Target, large ribosomal subunit protein mL67 (mhr1) from Schizosaccharomyces pombe: MLEKNKYLYIFRHIQTNQVLLSQGNVLKKTALFQLPYPLQKPVAPNGMRPAKLRKDHWVPLLKVEFPNESMFQSVFMQLLNYRKYRSVQPLTSDLLKLPIPVRRRKIMRQEVPNTIADLADILNKEKFPENSVRLQLSDKSDSEYADWPPSVQIDSEEIKLSRGFREKTTVDEAR

Starting antibody Fv: VH: QVQLVQSGSELKKPGASVKVSCKASGYTFRSYGMNWVRQAPGQGLEWMGWINTYSGEPTYAQGFTGRFVFSLDTSVSTAYLQISSLKAEDTAVYYCARGPYLEYFDYWGQGTLVTVSS VL: DIQLTQSPSFLSASVGDRVTITCRASQDISSYLAWYQQKPGKAPKLLIYDASTLESGVPSRFSGSGSGTEFTLTISSLQPEDFATYYCQQDYEYPTFGGGTKVEIK

Structure prediction before any mutation:
């Protein structure tokens, strides 16, 4: 039986540390719709968010393999909702005290830890079998942003691909 | 097994409204987006937009931002398409189709023919 | 907006023939292309997604190939039940469909 996608791919922006969730190992232009309004700078003089997807600006943060497509879809939709919910919440009094440029940078810098924590929160609430969810990180220290349930197996090898999740099969066990 | 069952065909006069239902079964309703696709008689397929079944937030394709409204009743796993101020050019088959978030459409409803004539 | 151009618009073939339908995208869409079959009076049915991945339950005579801007759907041995209109669809951006290819059996 051919297997539909059961992988979550998360990318990080090399400068801003904003996060994009992806259903594929190559980012789609539709991923840019995930960027929250409160974390975006006022539009440039041309009035647009970046119109182009600059694939060289987005690097792997983590990859998750789920037991099946249905479980992946459930987690993916929940994770999108966590990000949307956070983006429409009133700013805390601590954030409102900051100058606008400082506030924006602080909010963007929280996307990585917030996304990882949200993922772990969803996985802790879901009753997946032990070791059934395989997590691989580009920087293993990022796993410290959350407490992971027994269902999660953190891969000992970091993602070493500099431009994406795509792995060249000419290097190792392609088959 | 995944199934999308739409409401029956409609015959309407110009200026009326119609509400097409799409009842889903056999899967977790909130885990897949619900899309609406139009096909005018003898014509190809046209994506009208989708509704995020988790949040309830609709997105409309260009040209469908006025008289077309997507909505949900998650308690009965049902999506709705409402078309107001019907025009003759709204005569078409309207499909609901589920899919992963903004991807391909793996399951389709049977279609609802809406006919608008004087 | 990503435009998809299908060719041919119309094709007539005999049972057992190898049939190839082409879909060309106005920009690079990687492998984010799906193919659908629609029989008269019926809803479209997904055949191929991600350019080359066969949907469950679809006969193995159907195959898809291509990446970037050029994609093909191939039916290796046309059967009487393959009389239909075929549509490509991209999901690199908001979904758009090709214009369709009507296949008639001689």
């Amino acid at each position: 039986m051919l297997e539909k996608n059961k992988y979550l791919y998360i990318f990080r922006h090399i400068q801003t540390n904003q996060v994009l969730l992806s259903q594929g190992n190559v980012l789609k232009k539709t991923a840019l719709f995930q960027l929250p309004y409160p974390l975006q700078k006022p539009v440039a003089p041309n009035g647009m968010r970046p119109a182009k997807l600059r694939k060289d600006h987005w690097v792997p943060l983590l990859k998750v393999e789920f037991p099946n497509e249905s479980m992946f879809q459930s987690v993916f939709m929940q994770l999108l909702n966590y990000r949307k919910y956070r983006s429409v919440q009133p700013l805390t009094s601590d954030l409102l005290k900051l100058p606008i440029p400082v506030r924006r940078r602080k909010i963007m810098r929280q996307e990585v830890p917030n996304t990882i924590a949200d993922l772990a929160d969803i996985l802790n609430k879901e009753k997946f079998p032990e070791n059934s969810v395989r997590l691989q990180l580009s920087d293993k220290s990022d796993s410290e942003y959350a407490d992971w349930p027994p269902s999660v197996q953190i891969d000992s090898e970091e993602i070493k691909l500099s431009r994406g999740f795509r792995e060249k099969t000419t290097v190792d066990e392609a088959r | 097994q995944v199934q999308l069952v739409q409401s029956g065909s409609e015959l309407k006069k110009p200026g009326a409204s119609v509400k097409v239902s799409c009842k889903a079964s056999g899967y977790t309703f909130r885990s897949y987006g619900m899309n609406w696709v139009r096909q005018a008689p003898g014509q190809g397929l046209e994506w009208m937009g989708w509704i995020n079944t988790y949040s309830g937030e609709p997105t409309y394709a260009q040209g469908f931002t006025g008289r077309f409204v997507f909505s949900l009743d998650t308690s009965v796993s049902t999506a709705y398409l409402q078309i107001s101020s019907l025009k003759a050019e709204d005569t078409a088959v309207y499909y609901c189709a589920r899919g992963p978030y903004l991807e391909y459409f793996d399951y389709w409803g049977q279609g609802t023919l809406v006919t608008v004539s004087s | 907006d990503i435009q998809l151009t299908q060719s041919p618009s119309f094709l007539s073939a005999s049972v057992g023939d190898r049939v190839t339908i082409t879909c060309r995208a106005s920009q690079d869409i990687s492998s984010y292309l799906a193919w659908y079959q629609q029989k008269p009076g019926k809803a479209p049915k997904l055949l191929i997604y991600d350019a080359s991945t066969l949907e469950s339950g679809v006969p193995s005579r159907f195959s898809g190939s291509g990446s970037g801007t050029e994609f093909t759907l191939t039916i290796s041995s046309l059967q009487p039940e393959d009389f239909a209109t075929y549509y490509c669809q991209q999901d690199y951006e908001y979904p758009t469909f090709g214009g369709g290819t009507k296949v008639e059996i001689k």

The site combines a helical face of the target, from Glu69 to Lys84, with the stretch from Gln23 to Phe33 and the N-terminal Lys4. The heavy chain covers the helix, with its Tyr101 against target Phe76, Met77 and Leu80. Both chains meet around target Lys28, and both form salt bridges to target Lys4.

All structures and binding outcomes here come from computational prediction, and none has been measured. Numbering runs sequentially along each chain and follows no antibody scheme. Each design is made from, and compared with, the best so far, called the reference.

## Design 1: heavy-chain 102 and 103

The mutations are heavy-chain Leu102→Phe and Glu103→Ser, both in CDR-H3. The leucine rests on target Thr30 and hydrogen-bonds through its backbone to Lys28. The glutamate hydrogen-bonds to target Gln23 and forms a salt bridge with Lys28.

Under this pair, predicted binding is far worse, so the starting design remains the reference. No reliable pose emerges. The phenyl ring may be too bulky for the leucine's spot, but this design alone cannot separate the two mutations.

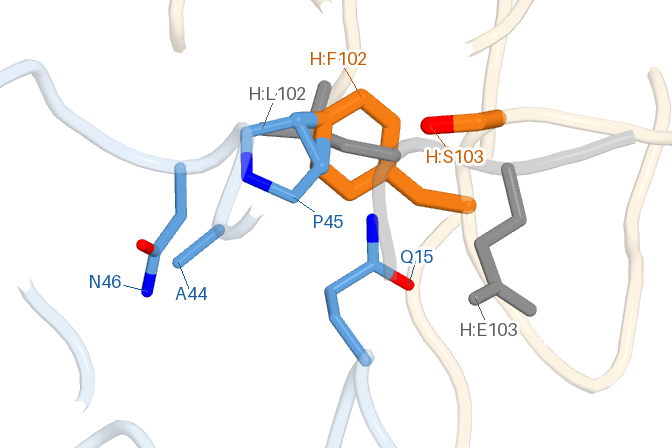
Heavy-chain Leu102→Phe and Glu103→Ser, with the old binder laid onto the new pose, old side chains gray, new ones orange, and target Gln15, Ala44, Pro45 and Asn46 blue. Only one of the repeated predictions is pictured each time, with dashes for its possible hydrogen bonds; the description keeps to bonds found in a majority of the models.

## Design 2: heavy-chain 100 and 103, light-chain 53

Heavy-chain Glu103→Ser now comes with heavy-chain Pro100→Ala and light-chain Thr53→Arg. The proline lies against target Gln73, while the threonine, in CDR-L2, has no consistent contact.

This variant may well bind far less tightly than the reference, going by the prediction, and it is dropped. Its placement on the target is uncertain. Losing the proline could loosen CDR-H3, though that is only an inference.

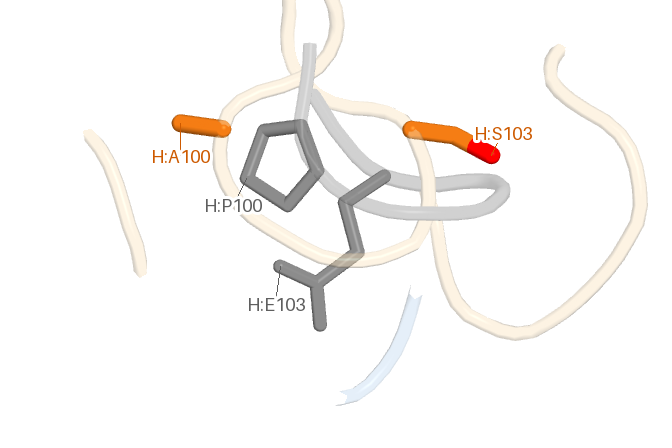
Heavy-chain Glu103→Ser and Pro100→Ala, with the old binder laid onto the new pose and no target residue near enough to draw.

## Design 3: heavy-chain 33 and 103

Here heavy-chain Glu103→Ser, which removes the side-chain bonds to target Gln23 and Lys28, is paired with heavy-chain Gly33→Ala, at a CDR-H1 position without a steady contact.

The predicted affinity conferred by this pair exceeds that of the reference, and this design takes its place. The serine only grazes target Gln23 and Lys28, and the alanine finds no partner. Light-chain Ser56 gains a contact with target Met1, while light-chain Asp91 loses its backbone hydrogen bond to Lys28. These contacts do not explain the gain, but the glutamate's salt bridge appears dispensable.

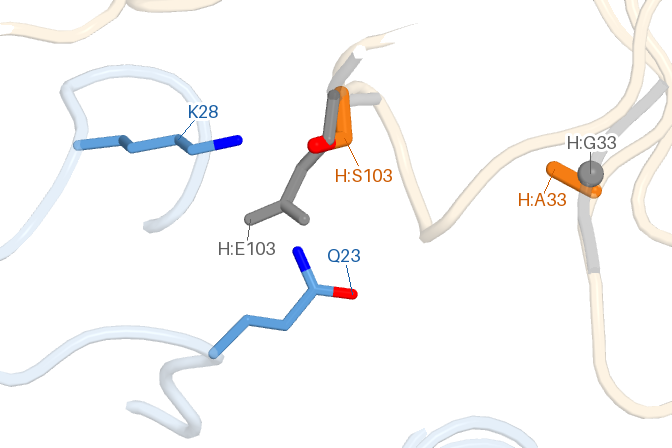
Heavy-chain Glu103→Ser and Gly33→Ala, with target Gln23 and Lys28.

## Design 4: heavy-chain 33 and 52

Heavy-chain Ala33→Gly restores the glycine, and heavy-chain Asn52→Ser shortens a CDR-H2 residue that just brushes target Met77.

The bottom line is much poorer predicted binding, with no dependable pose, and neither mutation is kept. With so little direct contact, the asparagine may matter for loop shape, although its effect is not isolated.

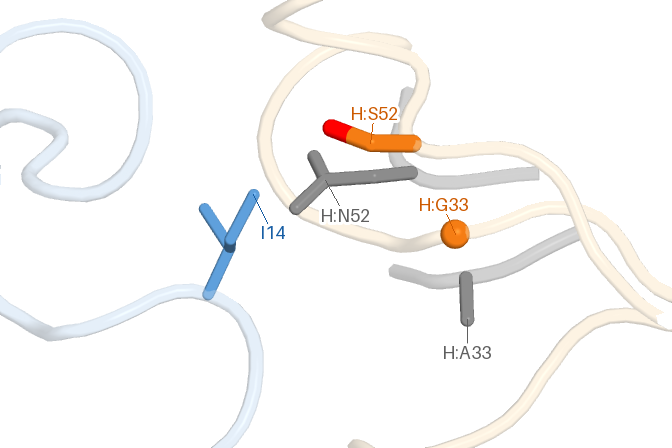
Heavy-chain Asn52→Ser and Ala33→Gly, with the old binder overlaid on the new pose and target Ile14 drawn.

## Design 5: heavy-chain 33 and 102

Heavy-chain Ala33→Gly returns, together with heavy-chain Leu102→Ile at the position touching target Thr30 and Lys28.

Modelled binding after these mutations is on par with the reference, which stays. Isoleucine keeps both of the leucine's contacts, while contacts elsewhere are traded, including new ones to target Ala44 and Pro45. This sequence differs from design 1 only in having isoleucine instead of phenylalanine, so the position appears to prefer an aliphatic side chain to a ring.

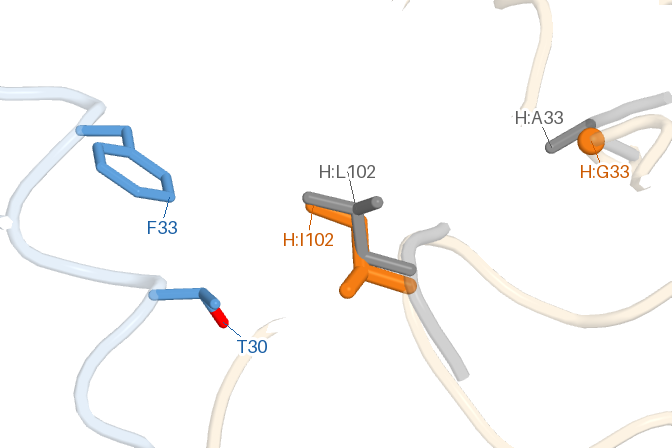
Heavy-chain Leu102→Ile and Ala33→Gly, with target Thr30 and Phe33.

## Design 6: heavy-chain 33 and 53, light-chain 53

This design combines heavy-chain Ala33→Gly and Thr53→Pro with light-chain Thr53→Arg. Of the old residues, only the heavy-chain threonine, in CDR-H2, reaches the target, skimming Met77.

Under these three mutations, computed binding is better, and all are carried into the new reference. The proline also just skims target Met77, the other two make no steady contact, and the Met1 contact disappears. Proline might stiffen its loop in a useful shape, but the contacts offer no explanation and no single mutation can take the credit.

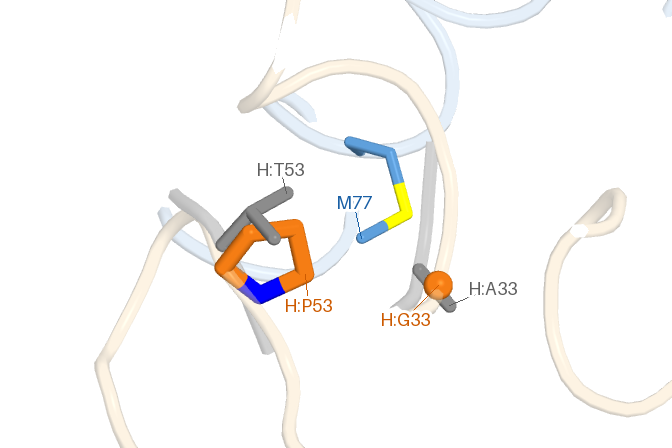
Heavy-chain Thr53→Pro and Ala33→Gly, with target Met77.

## Design 7: heavy-chain 53, light-chain 92

Heavy-chain Pro53→Thr accompanies light-chain Tyr92→Trp. This CDR-L3 tyrosine lies against target Lys28, Lys29 and Lys55, and its backbone hydrogen-bonds to those of Lys29 and Thr30.

Taken as a whole, the variant is predicted to bind less tightly than the reference and is set aside. Tryptophan keeps those contacts and adds target Leu53, but light-chain Tyr32 loses its packing against target Val26. The larger ring may disturb its neighbour, or the cost may come from losing the proline.

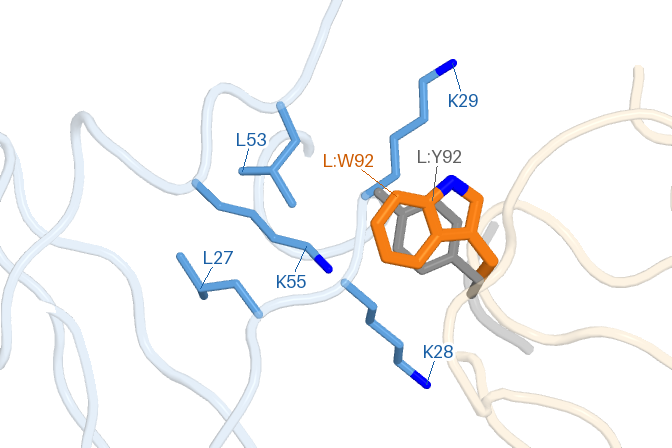
Light-chain Tyr92→Trp, with target Leu27, Lys28, Lys29, Leu53 and Lys55.

## Design 8: heavy-chain 53 and 99

Heavy-chain Pro53→Thr is now paired with heavy-chain Gly99→Ala. The glycine sits in CDR-H3 and has no stable contact with the target.

The expected affinity trails that of the reference by a wide margin, and the pair is discarded. No trustworthy pose is found. Design 7 keeps its pose with the same reversion, so suspicion falls on the alanine, perhaps because the loop needs glycine's small size or backbone freedom.

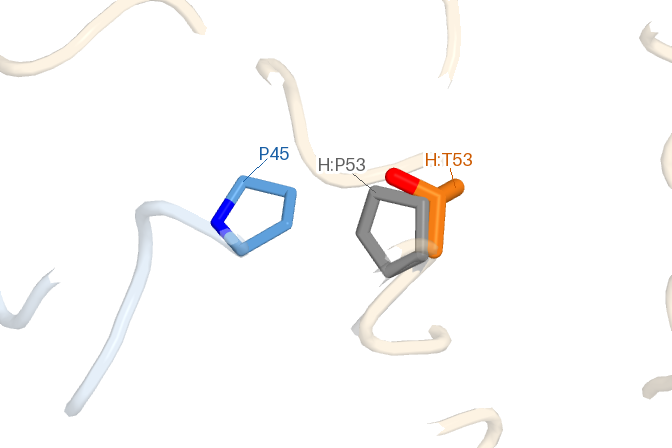
Heavy-chain Pro53→Thr, with the old binder overlaid on the new pose and target Pro45 drawn.

## Design 9: heavy-chain 100

The only mutation is heavy-chain Pro100→Tyr. In the reference, this proline makes glancing contact with target Gln23, Glu69 and Gln73.

The bottom line on this mutation is poorer predicted binding, so the proline stays. Tyrosine packs against target Asn5, Glu69 and Gln73 and hydrogen-bonds to Glu69. Meanwhile, heavy-chain Ser31 and Tyr32 lose their packing on target Gln73 and Glu69, respectively. The ring seems to gain contacts at its neighbours' expense, and the loop may also miss proline's rigidity.

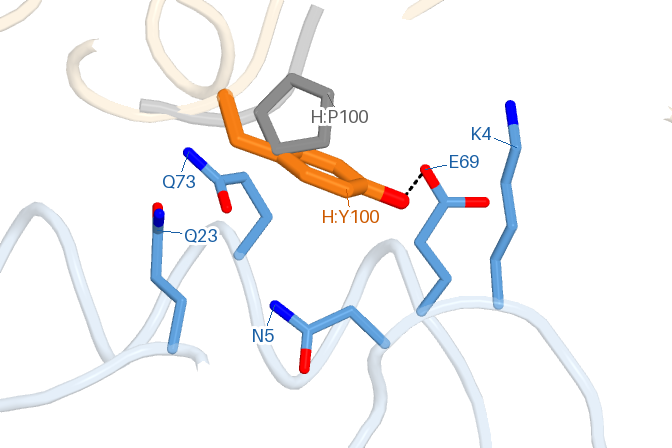
Heavy-chain Pro100→Tyr, with target Lys4, Asn5, Gln23, Glu69 and Gln73.

## Design 10: heavy-chain 32

Heavy-chain Tyr32→Lys replaces a CDR-H1 ring that hydrogen-bonds to target Glu69 and rests against both Glu69 and Gln73.

Modelled binding after the mutation is slightly worse than that of the reference, which is retained. Lysine forms a salt bridge with target Glu69 but gives up the ring's packing. A charge pair on a flexible side chain probably does not quite repay that loss.

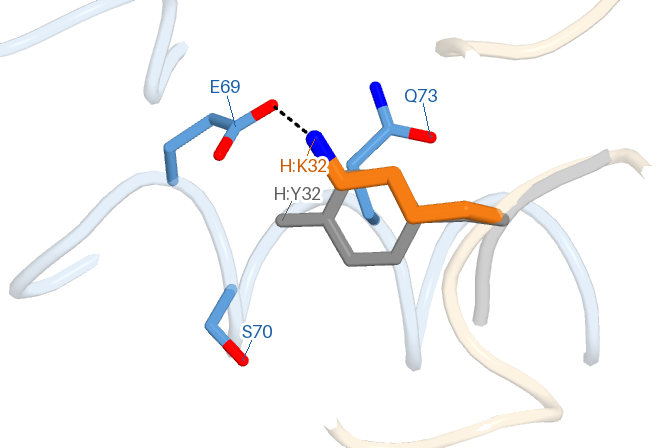
Heavy-chain Tyr32→Lys, with target Glu69, Ser70 and Gln73.

## Design 11: light-chain 30

Light-chain Ser30→Asp changes a CDR-L1 residue that scarcely reaches target Val26 and Lys55.

Under this mutation, predicted binding is slightly better, and the design becomes the reference. Aspartate now packs against target Val26. Its negative charge may also suit this lysine-rich region, although no salt bridge appears.

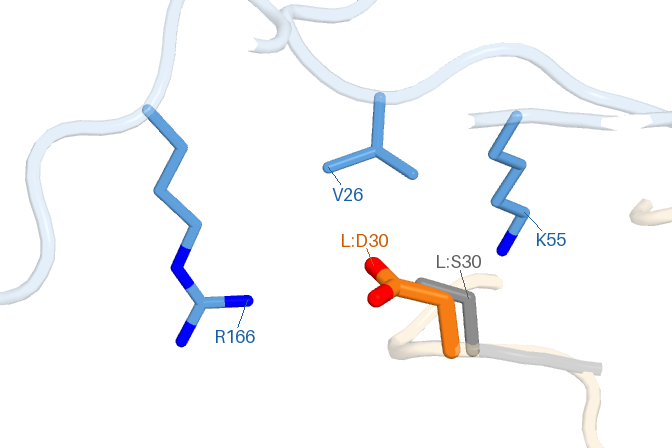
Light-chain Ser30→Asp, with target Val26, Lys55 and Arg166.

## Design 12: heavy-chain 53, light-chain 30 and 93

Two reversions, heavy-chain Pro53→Thr and light-chain Asp30→Ser, join light-chain Glu93→Asp in CDR-L3. The proline has no steady contact in this reference, the aspartate touches target Val26, and the glutamate lies along target Lys29.

By prediction, this variant may well bind about as tightly as the reference, which stays. Light-chain Asp93 keeps the packing and adds a salt bridge to target Lys29, while the restored serine's contact with Val26 fades. The bridge might offset the reversions, but the effects cannot be separated.

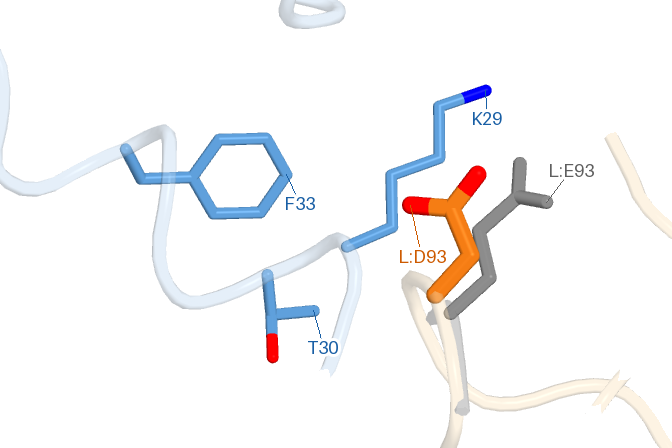
Light-chain Glu93→Asp, with target Lys29, Thr30 and Phe33.

## Design 13: heavy-chain 101 and 103, light-chain 30

The mutations are heavy-chain Tyr101→Ile and Ser103→Glu, plus light-chain Asp30→Tyr. The old tyrosine covers target Phe76, Met77 and Leu80, with a backbone hydrogen bond to Gln23. The serine grazes target Gln23 and Lys28, and the aspartate touches Val26.

The computed affinity falls far below that of the reference, and nothing is kept. Isoleucine no longer reaches target Leu80, although the glutamate regains its original bonds and the new tyrosine meets target Val26 and Lys55. Heavy-chain Tyr32 loses its hydrogen bond to target Glu69, and heavy-chain Asp106 its salt bridge to Lys4. Poorer coverage of the hydrophobic patch is a plausible cause, but any of the three mutations could contribute.

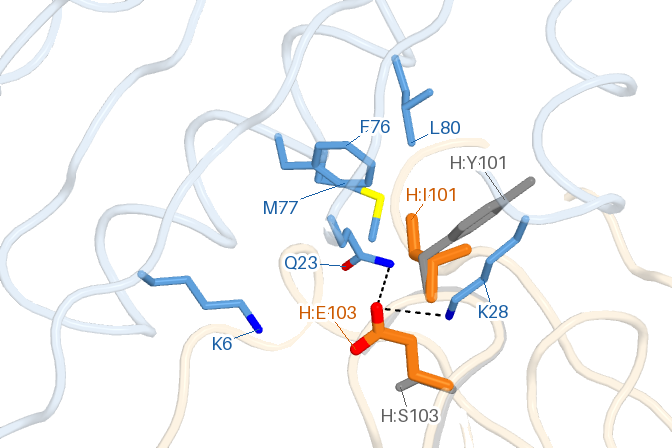
Heavy-chain Tyr101→Ile and Ser103→Glu, with target Lys6, Gln23, Lys28, Phe76, Met77 and Leu80.

## Design 14: heavy-chain 32 and 53, light-chain 30

Heavy-chain Tyr32→Trp enlarges the ring beside target Glu69 and Gln73, and comes with heavy-chain Pro53→Thr and light-chain Asp30→Ser.

The bottom line is slightly poorer predicted binding, leaving the reference unchanged. Tryptophan preserves the packing but lacks the hydrogen bond to target Glu69. That loss, the reversions, or both could account for the small drop.

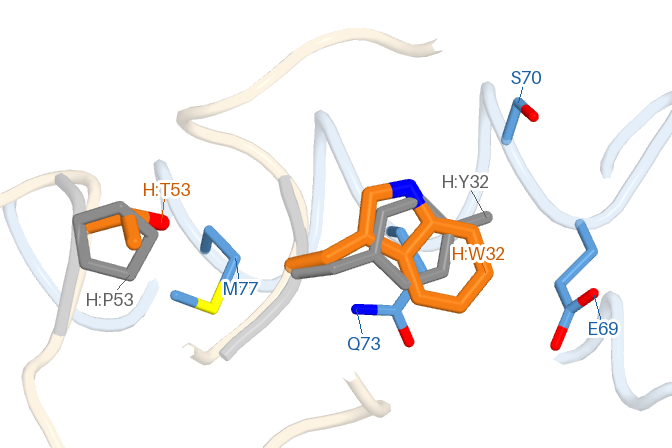
Heavy-chain Tyr32→Trp and Pro53→Thr, with target Glu69, Ser70, Gln73 and Met77.

## The resulting sequence

Design 11 is the best overall, with far better predicted binding than the start and a confidently modelled interface. It carries heavy-chain Thr53→Pro and Glu103→Ser, and light-chain Ser30→Asp and Thr53→Arg.

Final design: VH: QVQLVQSGSELKKPGASVKVSCKASGYTFRSYGMNWVRQAPGQGLEWMGWINPYSGEPTYAQGFTGRFVFSLDTSVSTAYLQISSLKAEDTAVYYCARGPYLSYFDYWGQGTLVTVSS VL: DIQLTQSPSFLSASVGDRVTITCRASQDIDSYLAWYQQKPGKAPKLLIYDASRLESGVPSRFSGSGSGTEFTLTISSLQPEDFATYYCQQDYEYPTFGGGTKVEIK

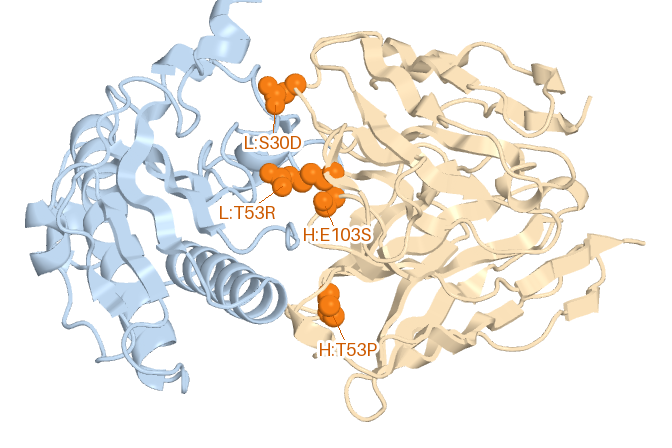
The whole final complex, with the target pale blue, the binder pale orange and side chains that differ from the start as orange spheres.

## What this target wants

On the target helix, the predictions favor keeping heavy-chain Tyr101 across Phe76, Met77 and Leu80, and heavy-chain Tyr32 for both packing and a hydrogen bond at Glu69. Along target Lys28 to Thr30, they favor leucine or isoleucine at heavy-chain 102 and retaining light-chain Tyr92.

Acidic residues meet the target's lysines: heavy-chain Glu57 pairs with Lys84, light-chain Asp91 with Lys28, and heavy-chain Asp106 and light-chain Glu55 with Lys4. Heavy-chain Tyr54 and light-chain Tyr32, Tyr49 and Tyr94 add aromatic packing. None of these positions is varied, so their importance is inferred from the modelled structure.

The predicted gains lie around this core. Aspartate at light-chain 30 helps slightly by itself, while heavy-chain Ser103 and Pro53 and light-chain Arg53 are supported only in combination.

The predictions disfavor aromatic rings at heavy-chain 100 and 102 and, less certainly, replacing heavy-chain Asn52 or Gly99. They favor preserving the existing packing and the residues likely to shape the loops over adding contacts at their expense.